A leucine sits beside a phenylalanine on one helix of ribosomal protein uL23 from Synechococcus sp., forming a greasy spot in a site that also holds arginines and acidic loop residues. This protein is our target, and the binder is a helical miniprotein of 90 residues.

Target sequence: MTERFTGRLADVIRRPLITEKATRALELNQYTFEVDHRAAKPDIKAAVEQLFDVKVTGISTMNPPRRSRRVGRFAGKRAQVKKAVVRLAEGSSIQLFPES

Starting binder: HRELEELKRFLEEEIKNYSEKYKELKKKGEEGREFRPTAMIQWYIFRFAHRFGEEGERVFEELKKKKKKTAKEMIEILSKFLNLVNKYLQ

Folding the sequences together gives this model.
Amino acid sequence: MTERFTGRLADVIRRPLITEKATRALELNQYTFEVDHRAAKPDIKAAVEQLFDVKVTGISTMNPPRRSRRVGRFAGKRAQVKKAVVRLAEGSSIQLFPES
Amino acid sequence: HRELEELKRFLEEEIKNYSEKYKELKKKGEEGREFRPTAMIQWYIFRFAHRFGEEGERVFEELKKKKKKTAKEMIEILSKFLNLVNKYLQ
């Protein structure tokens, strides 16, 4: 049986990602987060909507490949990362940067 | 307690930033100008609120009560959360 995420919604989102690629996605009203690898799309939707008071219209998830033959040998690094690109409804936005 | 120390440093930096902003706005007579909290502020308080029980959850509720806040309101909210963090680091 595959373990499913059963914890708090506050623990679904690990951090916002602000990279050049993620910044370009903002043009499409898409926001990128690192999320718990066990979180399903409904969990991510609920967490983002509760956290930011926005409406989510779409979610894409990615599990980046584990790299390096050396890392696999050296144990138990469970830093499995899952990325989610979350699309917001028109009129919803997240303030990523401080206002001047 | 590394996560809480990172949270503490973040809160201290944000309080400093809003305090400087408040001083600038006060000189211009614009203290009432409102700002949206950043995603990082919202995320940190959201993620850690439950660790401080009802007091922490109440700070998150206060943060979400209005979408925009004055610099003074932000300083108050961030300071409340920092006090909780300091209490738990003792």
């Amino acid at each position: 049986m595959t373990e499913r995420f059963t914890g708090r919604l506050a623990d679904v989102i690990r951090r916002p990602l602000i990279t050049e690629k993620a910044t370009r996605a903002l043009e499409l009203n898409q926001y990128t987060f690192e999320v718990d690898h066990r979180a399903a799309k409904p969990d991510i939707k609920a967490a983002v909507e509760q956290l930011f008071d926005v409406k989510v219209t779409g979610i894409s998830t990615m599990n980046p490949p584990r790299r390096s033959r050396r890392v696999g040998r050296f144990a138990g690094k469970r830093a499995q990362v899952k990325k989610a690109v979350v699309r917001l409804a028109e009129g919803s936005s997240i303030q990523l940067f401080p206002e001047s | 307690h590394r996560e809480l120390e990172e949270l503490k440093r973040f809160l201290e930096e944000e309080i400093k930033n809003y305090s400087e902003k408040y001083k600038e706005l006060k000189k211009k007579g614009e203290e009432g100008r409102e700002f949206r909290p950043t995603a990082m502020i919202q995320w940190y308080i959201f993620r850690f609120a439950h660790r401080f029980g009802e007091e922490g959850e109440r700070v998150f509720e206060e943060l979400k009560k209005k979408k925009k806040k004055t610099a003074k309101e932000m300083i108050e909210i961030l300071s409340k959360f920092l006090n909780l963090v300091n209490k738990y680091l003792q």

All structures and outcomes here come from model predictions, and none has been measured in an experiment.

At the start, the binder's second helix lies across that greasy pair, target L51 and F52. The loop before it follows the target's C-terminal tail, and the third helix reaches L51 as well. Each step mutates the running best and is judged against it. Mutations are dropped unless they are said to carry forward.

Step 1 combines F60S and K67M. Binder F60, in the third helix, rests against target L51, while loop residue K67 grazes target D53. Predicted affinity decreases. Neither replacement holds a contact, and binder F46 loses target L9. Serine is probably too small and polar to cover the leucine.

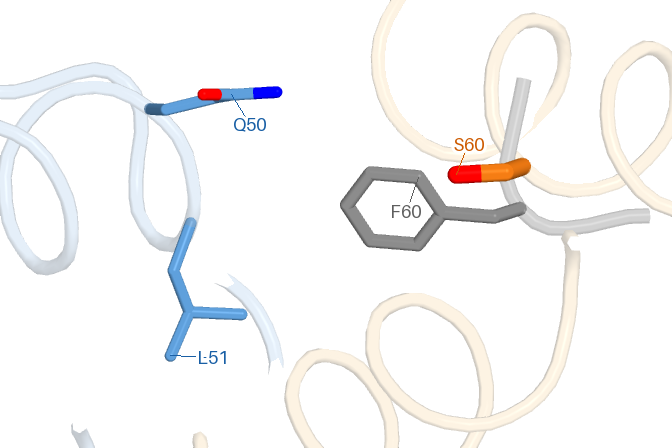
F60S is shown near target Q50 and L51, with the old side chain gray, the new one orange and target residues blue. In every panel, a dashed line is a polar contact in that particular model; the text goes by what most predictions agree on, which may be fewer bonds.

Step 2 makes E34R and F35N in the binder's loop, where E34 brushes target E99 and F35 leans on it. The modelled interaction gets weaker. N35 still meets E99, while R34 has no lasting partner. The aromatic ring may support this loop better than a small amide does.

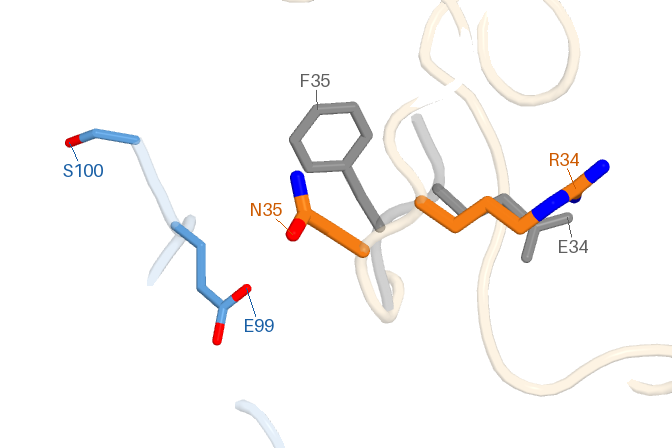
E34R and F35N appear beside target E99 and S100.

Step 3 pairs R36Q with Y44R. Binder R36 hydrogen-bonds to target S93 and lies against Q95, whereas binder Y44 has no regular contact. The pair is predicted to be damaging. Q36 keeps only Q95, R44 finds no partner, and binder M40 leaves target P16. Either mutation could be responsible.

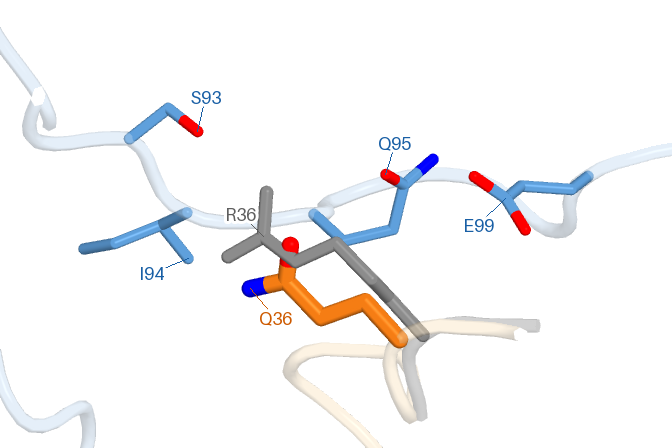
R36Q is drawn with target S93, Q95 and E99.

Step 4 tries K64R and K67I. From the third helix, binder K64 hydrogen-bonds to the backbone of target L51, and K67 skims target D53. The change is predicted to diminish binding. R64 bonds to the target's Q50 backbone instead and forms a salt bridge with D53, which I67 does not hold. These reasonable-looking contacts leave the result unexplained.

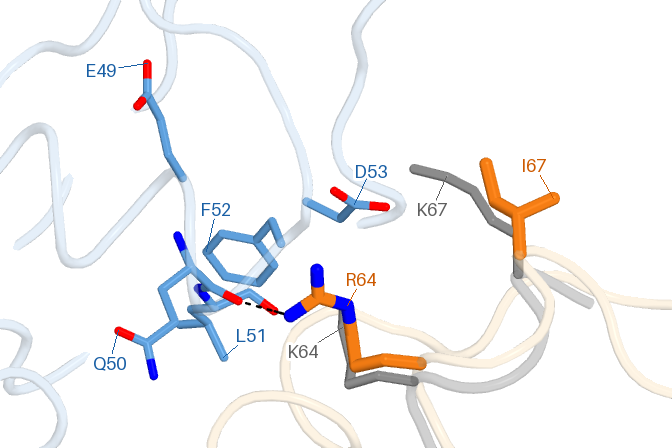
K64R and K67I face target residues E49 through D53.

Step 5 brings Q42F and K64N. Binder Q42, in the second helix, sits against target F52, and K64 holds the target's L51 backbone. Predicted affinity decreases sharply. F42 settles on L51, binder W43 loses that leucine, and N64 hardly reaches the target. The ring may crowd the patch, while asparagine seems too short to replace lysine.

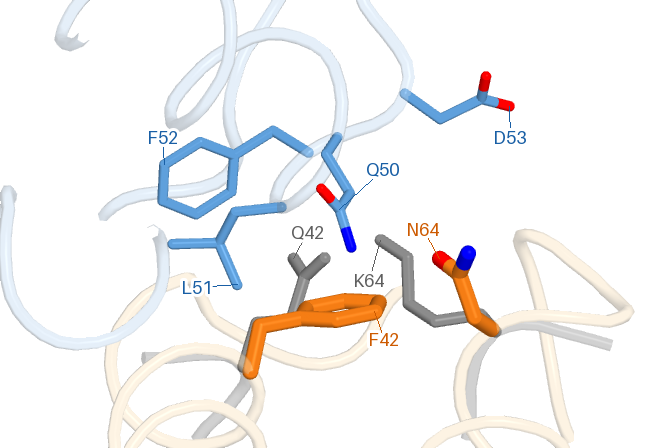
Q42F and K64N are shown with target Q50, L51, F52 and D53.

Step 6 joins R36Q to H50Y. Binder R36 engages target S93 and Q95, while H50, in the second helix, hydrogen-bonds to target R8. The result is a weaker modelled interaction. Q36 still touches Q95 and Y50 touches R8, both without hydrogen bonds, but their separate effects are unknown.

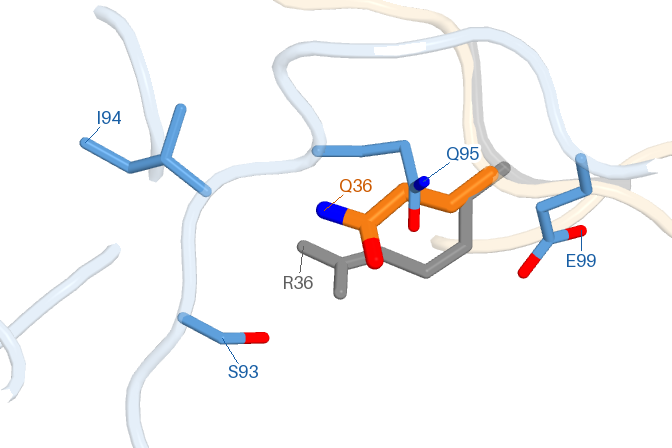
R36Q sits alongside target S93, I94 and Q95.

Step 7 combines F46L with H50Y. Binder F46 spreads across target L9, A10, Q50 and L51, and H50 meets target R8. This is predicted to be severely damaging. L46 touches target T6, A10 and L51, while Y50 reaches A10 and bonds to target D11. Binder W43 gains a bond to the target's R14 backbone but loses L51. Leucine plausibly fills the space between the target's helices less well than a broad ring.

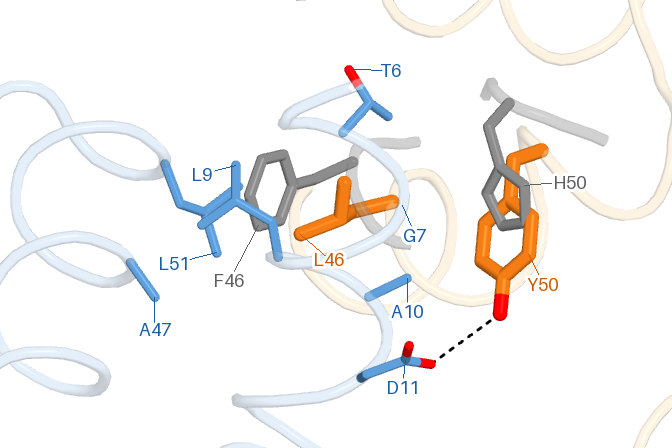
F46L and H50Y appear among target T6, L9, A10, D11 and L51.

Step 8 introduces R36T and Q42W, replacing binder contacts with target S93 and Q95, and with target F52, respectively. The modelled interaction gets much weaker. T36 keeps Q95 and bonds through its backbone to target E99. W42 covers target L51 and F52, but binder H50 loses its bond to target R8, suggesting that the bulky ring shifts the helix.

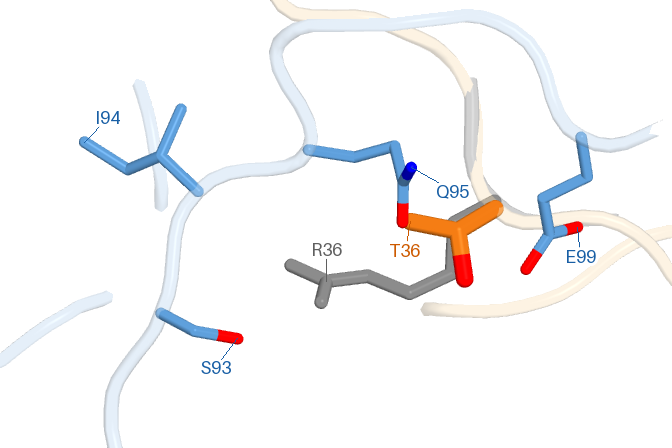
R36T is pictured with target S93, Q95 and E99.

Step 9 makes R47M and K67R. Binder R47, in the second helix, forms a salt bridge with target D11, and K67 lightly touches target D53. Predicted affinity goes down. M47 only grazes target R8 and A10, R67 bonds to the D53 backbone, and binder W43 loses target L51. Removing arginine's polar tip is a likely cost.

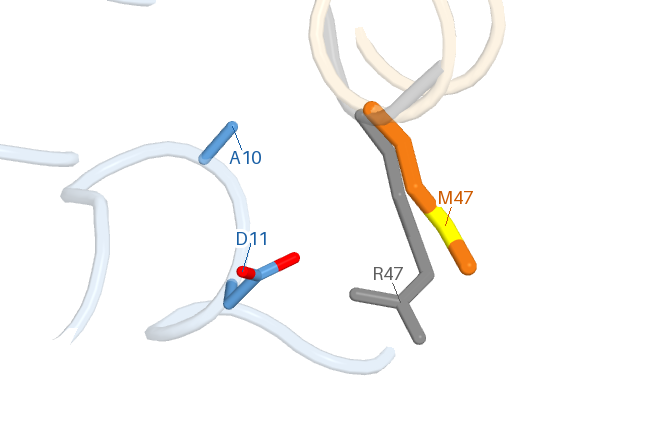
R47M lies near target A10 and D11.

Step 10 tries W43S with H50Y. Binder W43 lies over target I13, R14, R15 and L51 and bonds to the I13 backbone, while H50 bonds to target R8. The pair is predicted to boost binding, and both mutations carry forward.

S43 makes only glancing contacts, and Y50 stays against R8 while bonding to target D11. Binder A39 trades target L96 for P16, and binder R47 now bonds to the target's R14 backbone despite the two arginines' like charges. A smaller residue at 43 may let its neighbours settle differently, though neither mutation is tested alone.

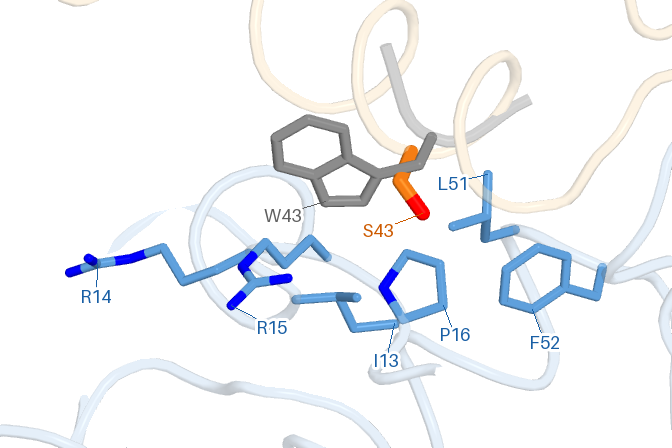
W43S is shown against target I13, R14, R15, P16 and L51.

Step 11 applies F35N and R47N to the new running best, where F35 touches target E99 and R47 holds target R14. Predicted affinity falls steeply. N35 keeps its contact, but binder R36 loses a backbone bond to E99. N47 bonds to the backbone of target A10 and I13, perhaps because it lacks the reach for R14.

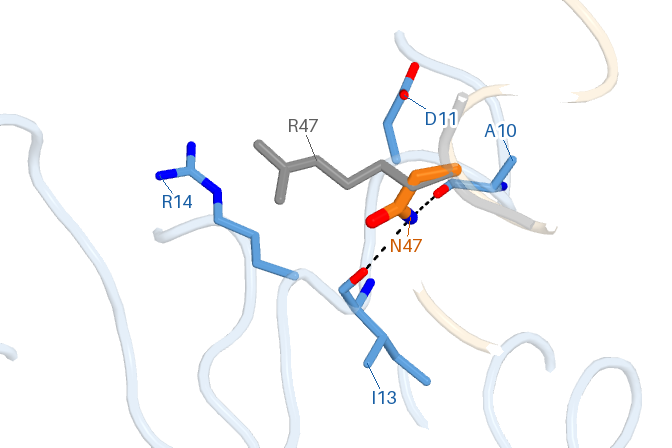
R47N is drawn with target A10, D11, I13 and R14.

Step 12 pairs Q42W with R47K, at binder positions touching target F52 and R14, respectively. This is predicted to diminish binding greatly. W42 spans target L51 and F52, K47 has no stable contact, and binder K64 loses its bond to L51. Crowding at 42 may contribute, and positive charge alone seems insufficient to preserve arginine's contacts.

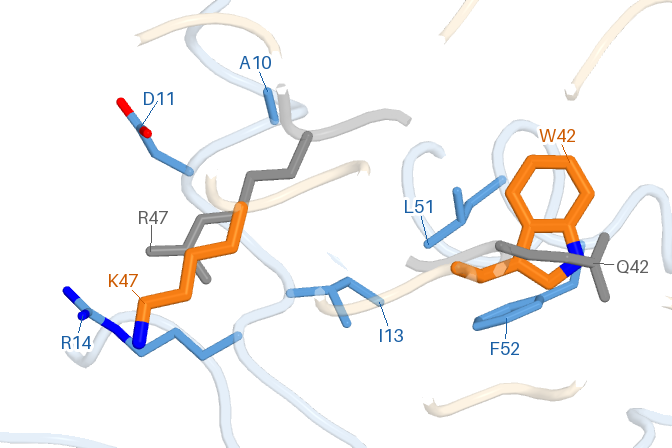
Q42W and R47K appear with target R14, L51 and F52.

Step 13 combines S43Y and K64Y. Binder S43 skims the target around R14 and P16, while K64 bonds to the target's L51 backbone and now also pairs with D53. A far weaker modelled interaction follows. Y43 takes over the R14 backbone bond from binder R47, and Y64 keeps L51 without the salt bridge. Both displacement of R47 and the lost charge could matter.

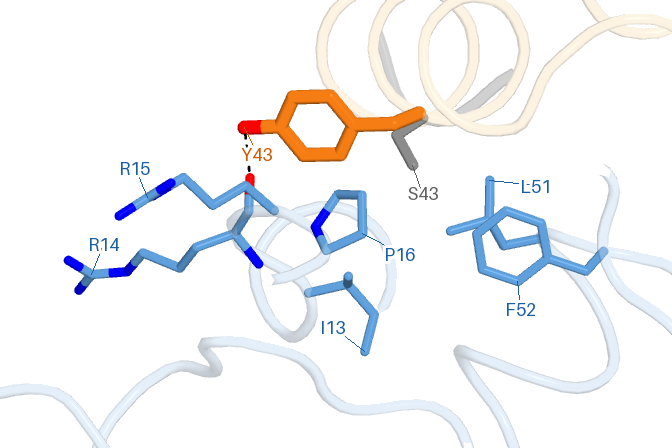
S43Y faces target R14, R15 and P16.

Step 14 makes Q42I and Y50Q. Binder Q42 rests on target F52, and Y50 engages target R8 and D11. The combination is predicted to be damaging. I42 adds target L51, the new glutamine bonds to R8 but gives up D11, and binder F46 loses target Q50. Once again, a hydrophobic residue at 42 may disturb nearby packing.

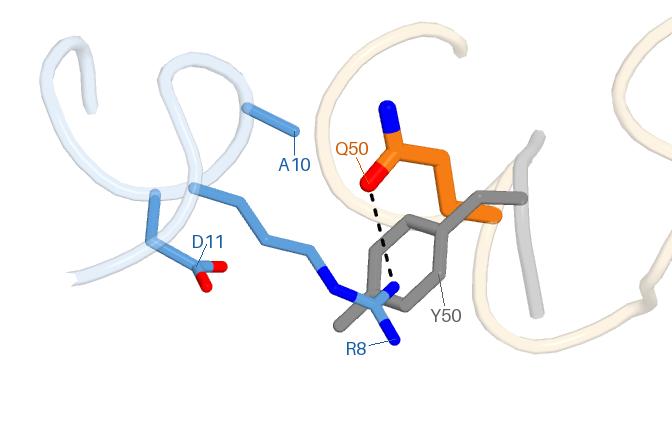
Y50Q is pictured beside target R8, A10 and D11.

Step 15 replaces two binder arginines with R36K and R47M. The first contacts target S93, Q95 and E99, and the second bonds to the target's R14 backbone. Predicted affinity decreases substantially. K36 retains Q95 and the S93 backbone bond but loses E99. M47 still touches R14, yet its side chain cannot donate a hydrogen bond, a probable part of the cost.

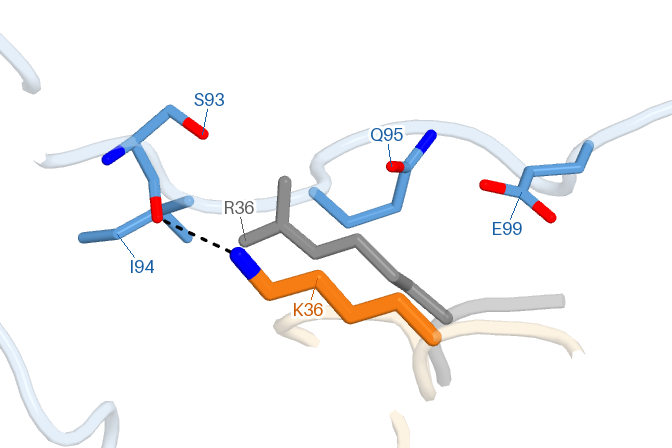
R36K sits near target S93, Q95 and E99.

Step 16 tests F35R and S43W. Binder F35 leans on target E99, and S43 brushes the target's I13 to P16 stretch. The modelled interaction weakens greatly. R35 keeps E99 and W43 regains its old contacts, but binder A39 leaves P16, and binder K21 and R36 lose their bonds to E99. Bulk at 43, an unsettled loop or both may be responsible.

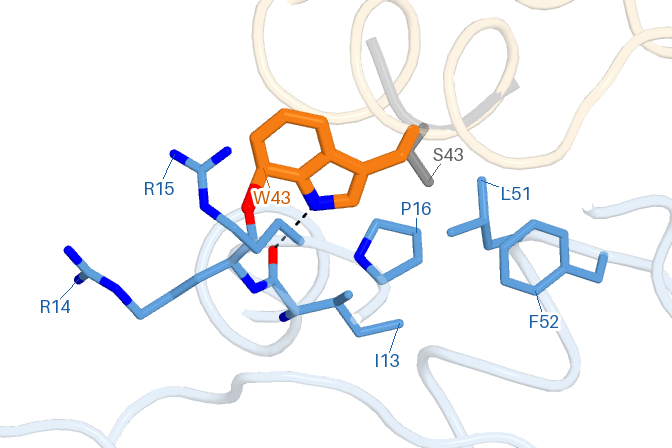
S43W is shown with target I13, R14, R15 and L51.

Step 17 changes adjacent loop residues with F35Q and R36L. Between them, the originals touch target S93, Q95 and E99. This is predicted to be highly damaging. Neither replacement keeps a contact, and binder P37 now meets target Q95, F97 and P98. The loop appears to sit differently along the tail.

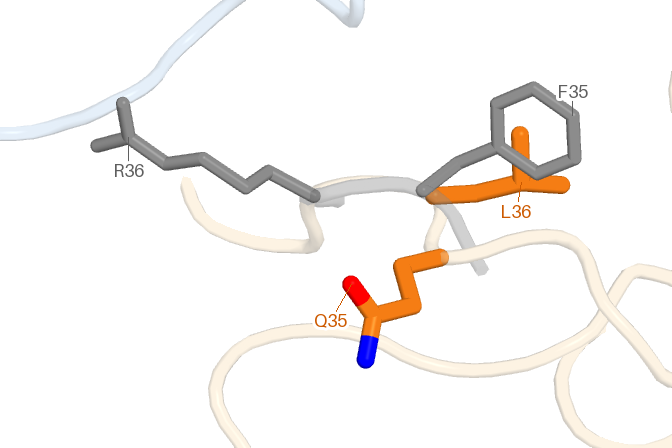
F35Q and R36L are shown with the old binder laid onto the new pose and no target residue near enough to draw.

Step 18 brings K21R and Y50F. Binder K21, in the first helix, bonds to the target's E99 backbone, and Y50 contacts target R8 and D11. The pair is predicted to be tolerated, with about the same affinity, and the running best stays. R21 preserves the bond, F50 moves to target T6 and A10, and binder R51 forms a salt bridge with D11, possibly compensating for the missing hydroxyl.

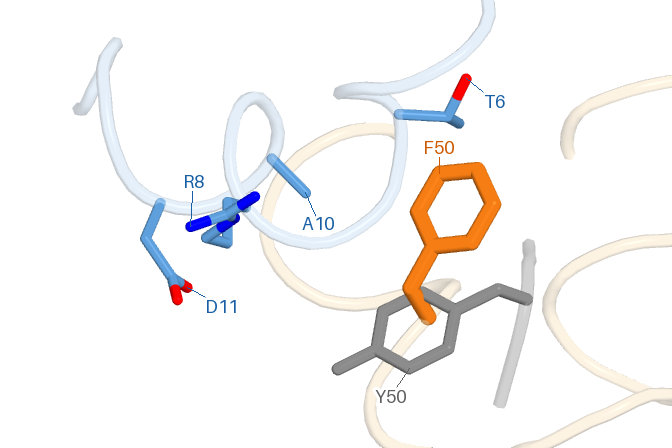
Y50F appears among target T6, R8, A10 and D11.

Step 19 combines R36E and F60W. Binder R36 engages target S93, Q95 and E99, and F60 covers target L51. Predicted affinity increases, so both mutations carry forward. E36 loses S93 but keeps Q95 and the backbone bond to E99, while W60 stays on L51. Binder A39 regains target L96, and binder R51 pairs with target D11. The larger ring may cover the leucine better, although the gain cannot be assigned to either mutation.

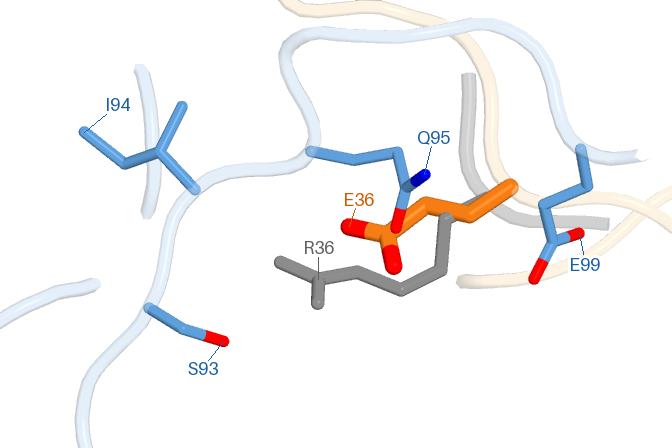
R36E is drawn beside target S93, Q95 and E99.

The overall best design carries R36E, W43S, H50Y and F60W. Its modelled interaction is much stronger than that of the starting binder, and its interface is predicted with confidence.

Final binder: HRELEELKRFLEEEIKNYSEKYKELKKKGEEGREFEPTAMIQSYIFRFAYRFGEEGERVWEELKKKKKKTAKEMIEILSKFLNLVNKYLQ

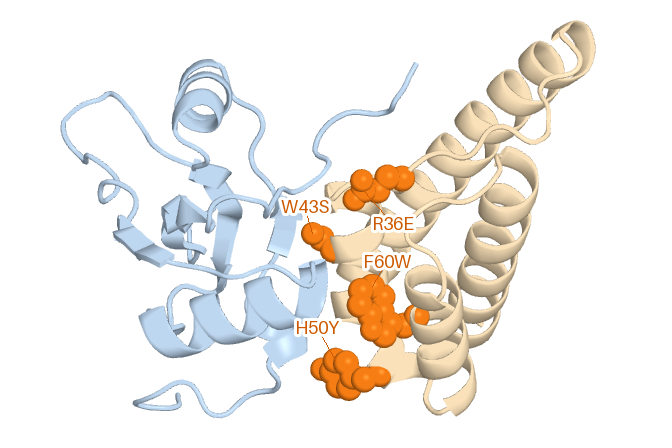
The whole final complex shows the target in pale blue and the binder in pale orange, with side chains that differ from the start as orange spheres.

What does this target want from a binder? Because the mutations come in pairs, preferences at single positions remain inferences. Around target L51, the predictions favor aromatic cover from binder F46 and W60, with K64 reaching the target's backbone and D53. Binder A39 and M40, never varied here, cover target P16. At the target's R8 to R14 stretch, the favored arrangement is a small binder residue at 43, arginine at 47 and an aromatic ring at 50, where tyrosine and phenylalanine look comparable.

Along the target's tail, the predictions favor binder F35 and a loop that stays against target Q95 and E99. Glutamate fits at binder position 36, and the hydrogen bonds to target S93 are dispensable in the final design. The binder changes they disfavor are hydrophobic bulk in place of Q42, a large ring at 43, smaller side chains at 46 or 60, and the tested replacements of F35, R47 and K64, even when the newcomer adds contacts of its own.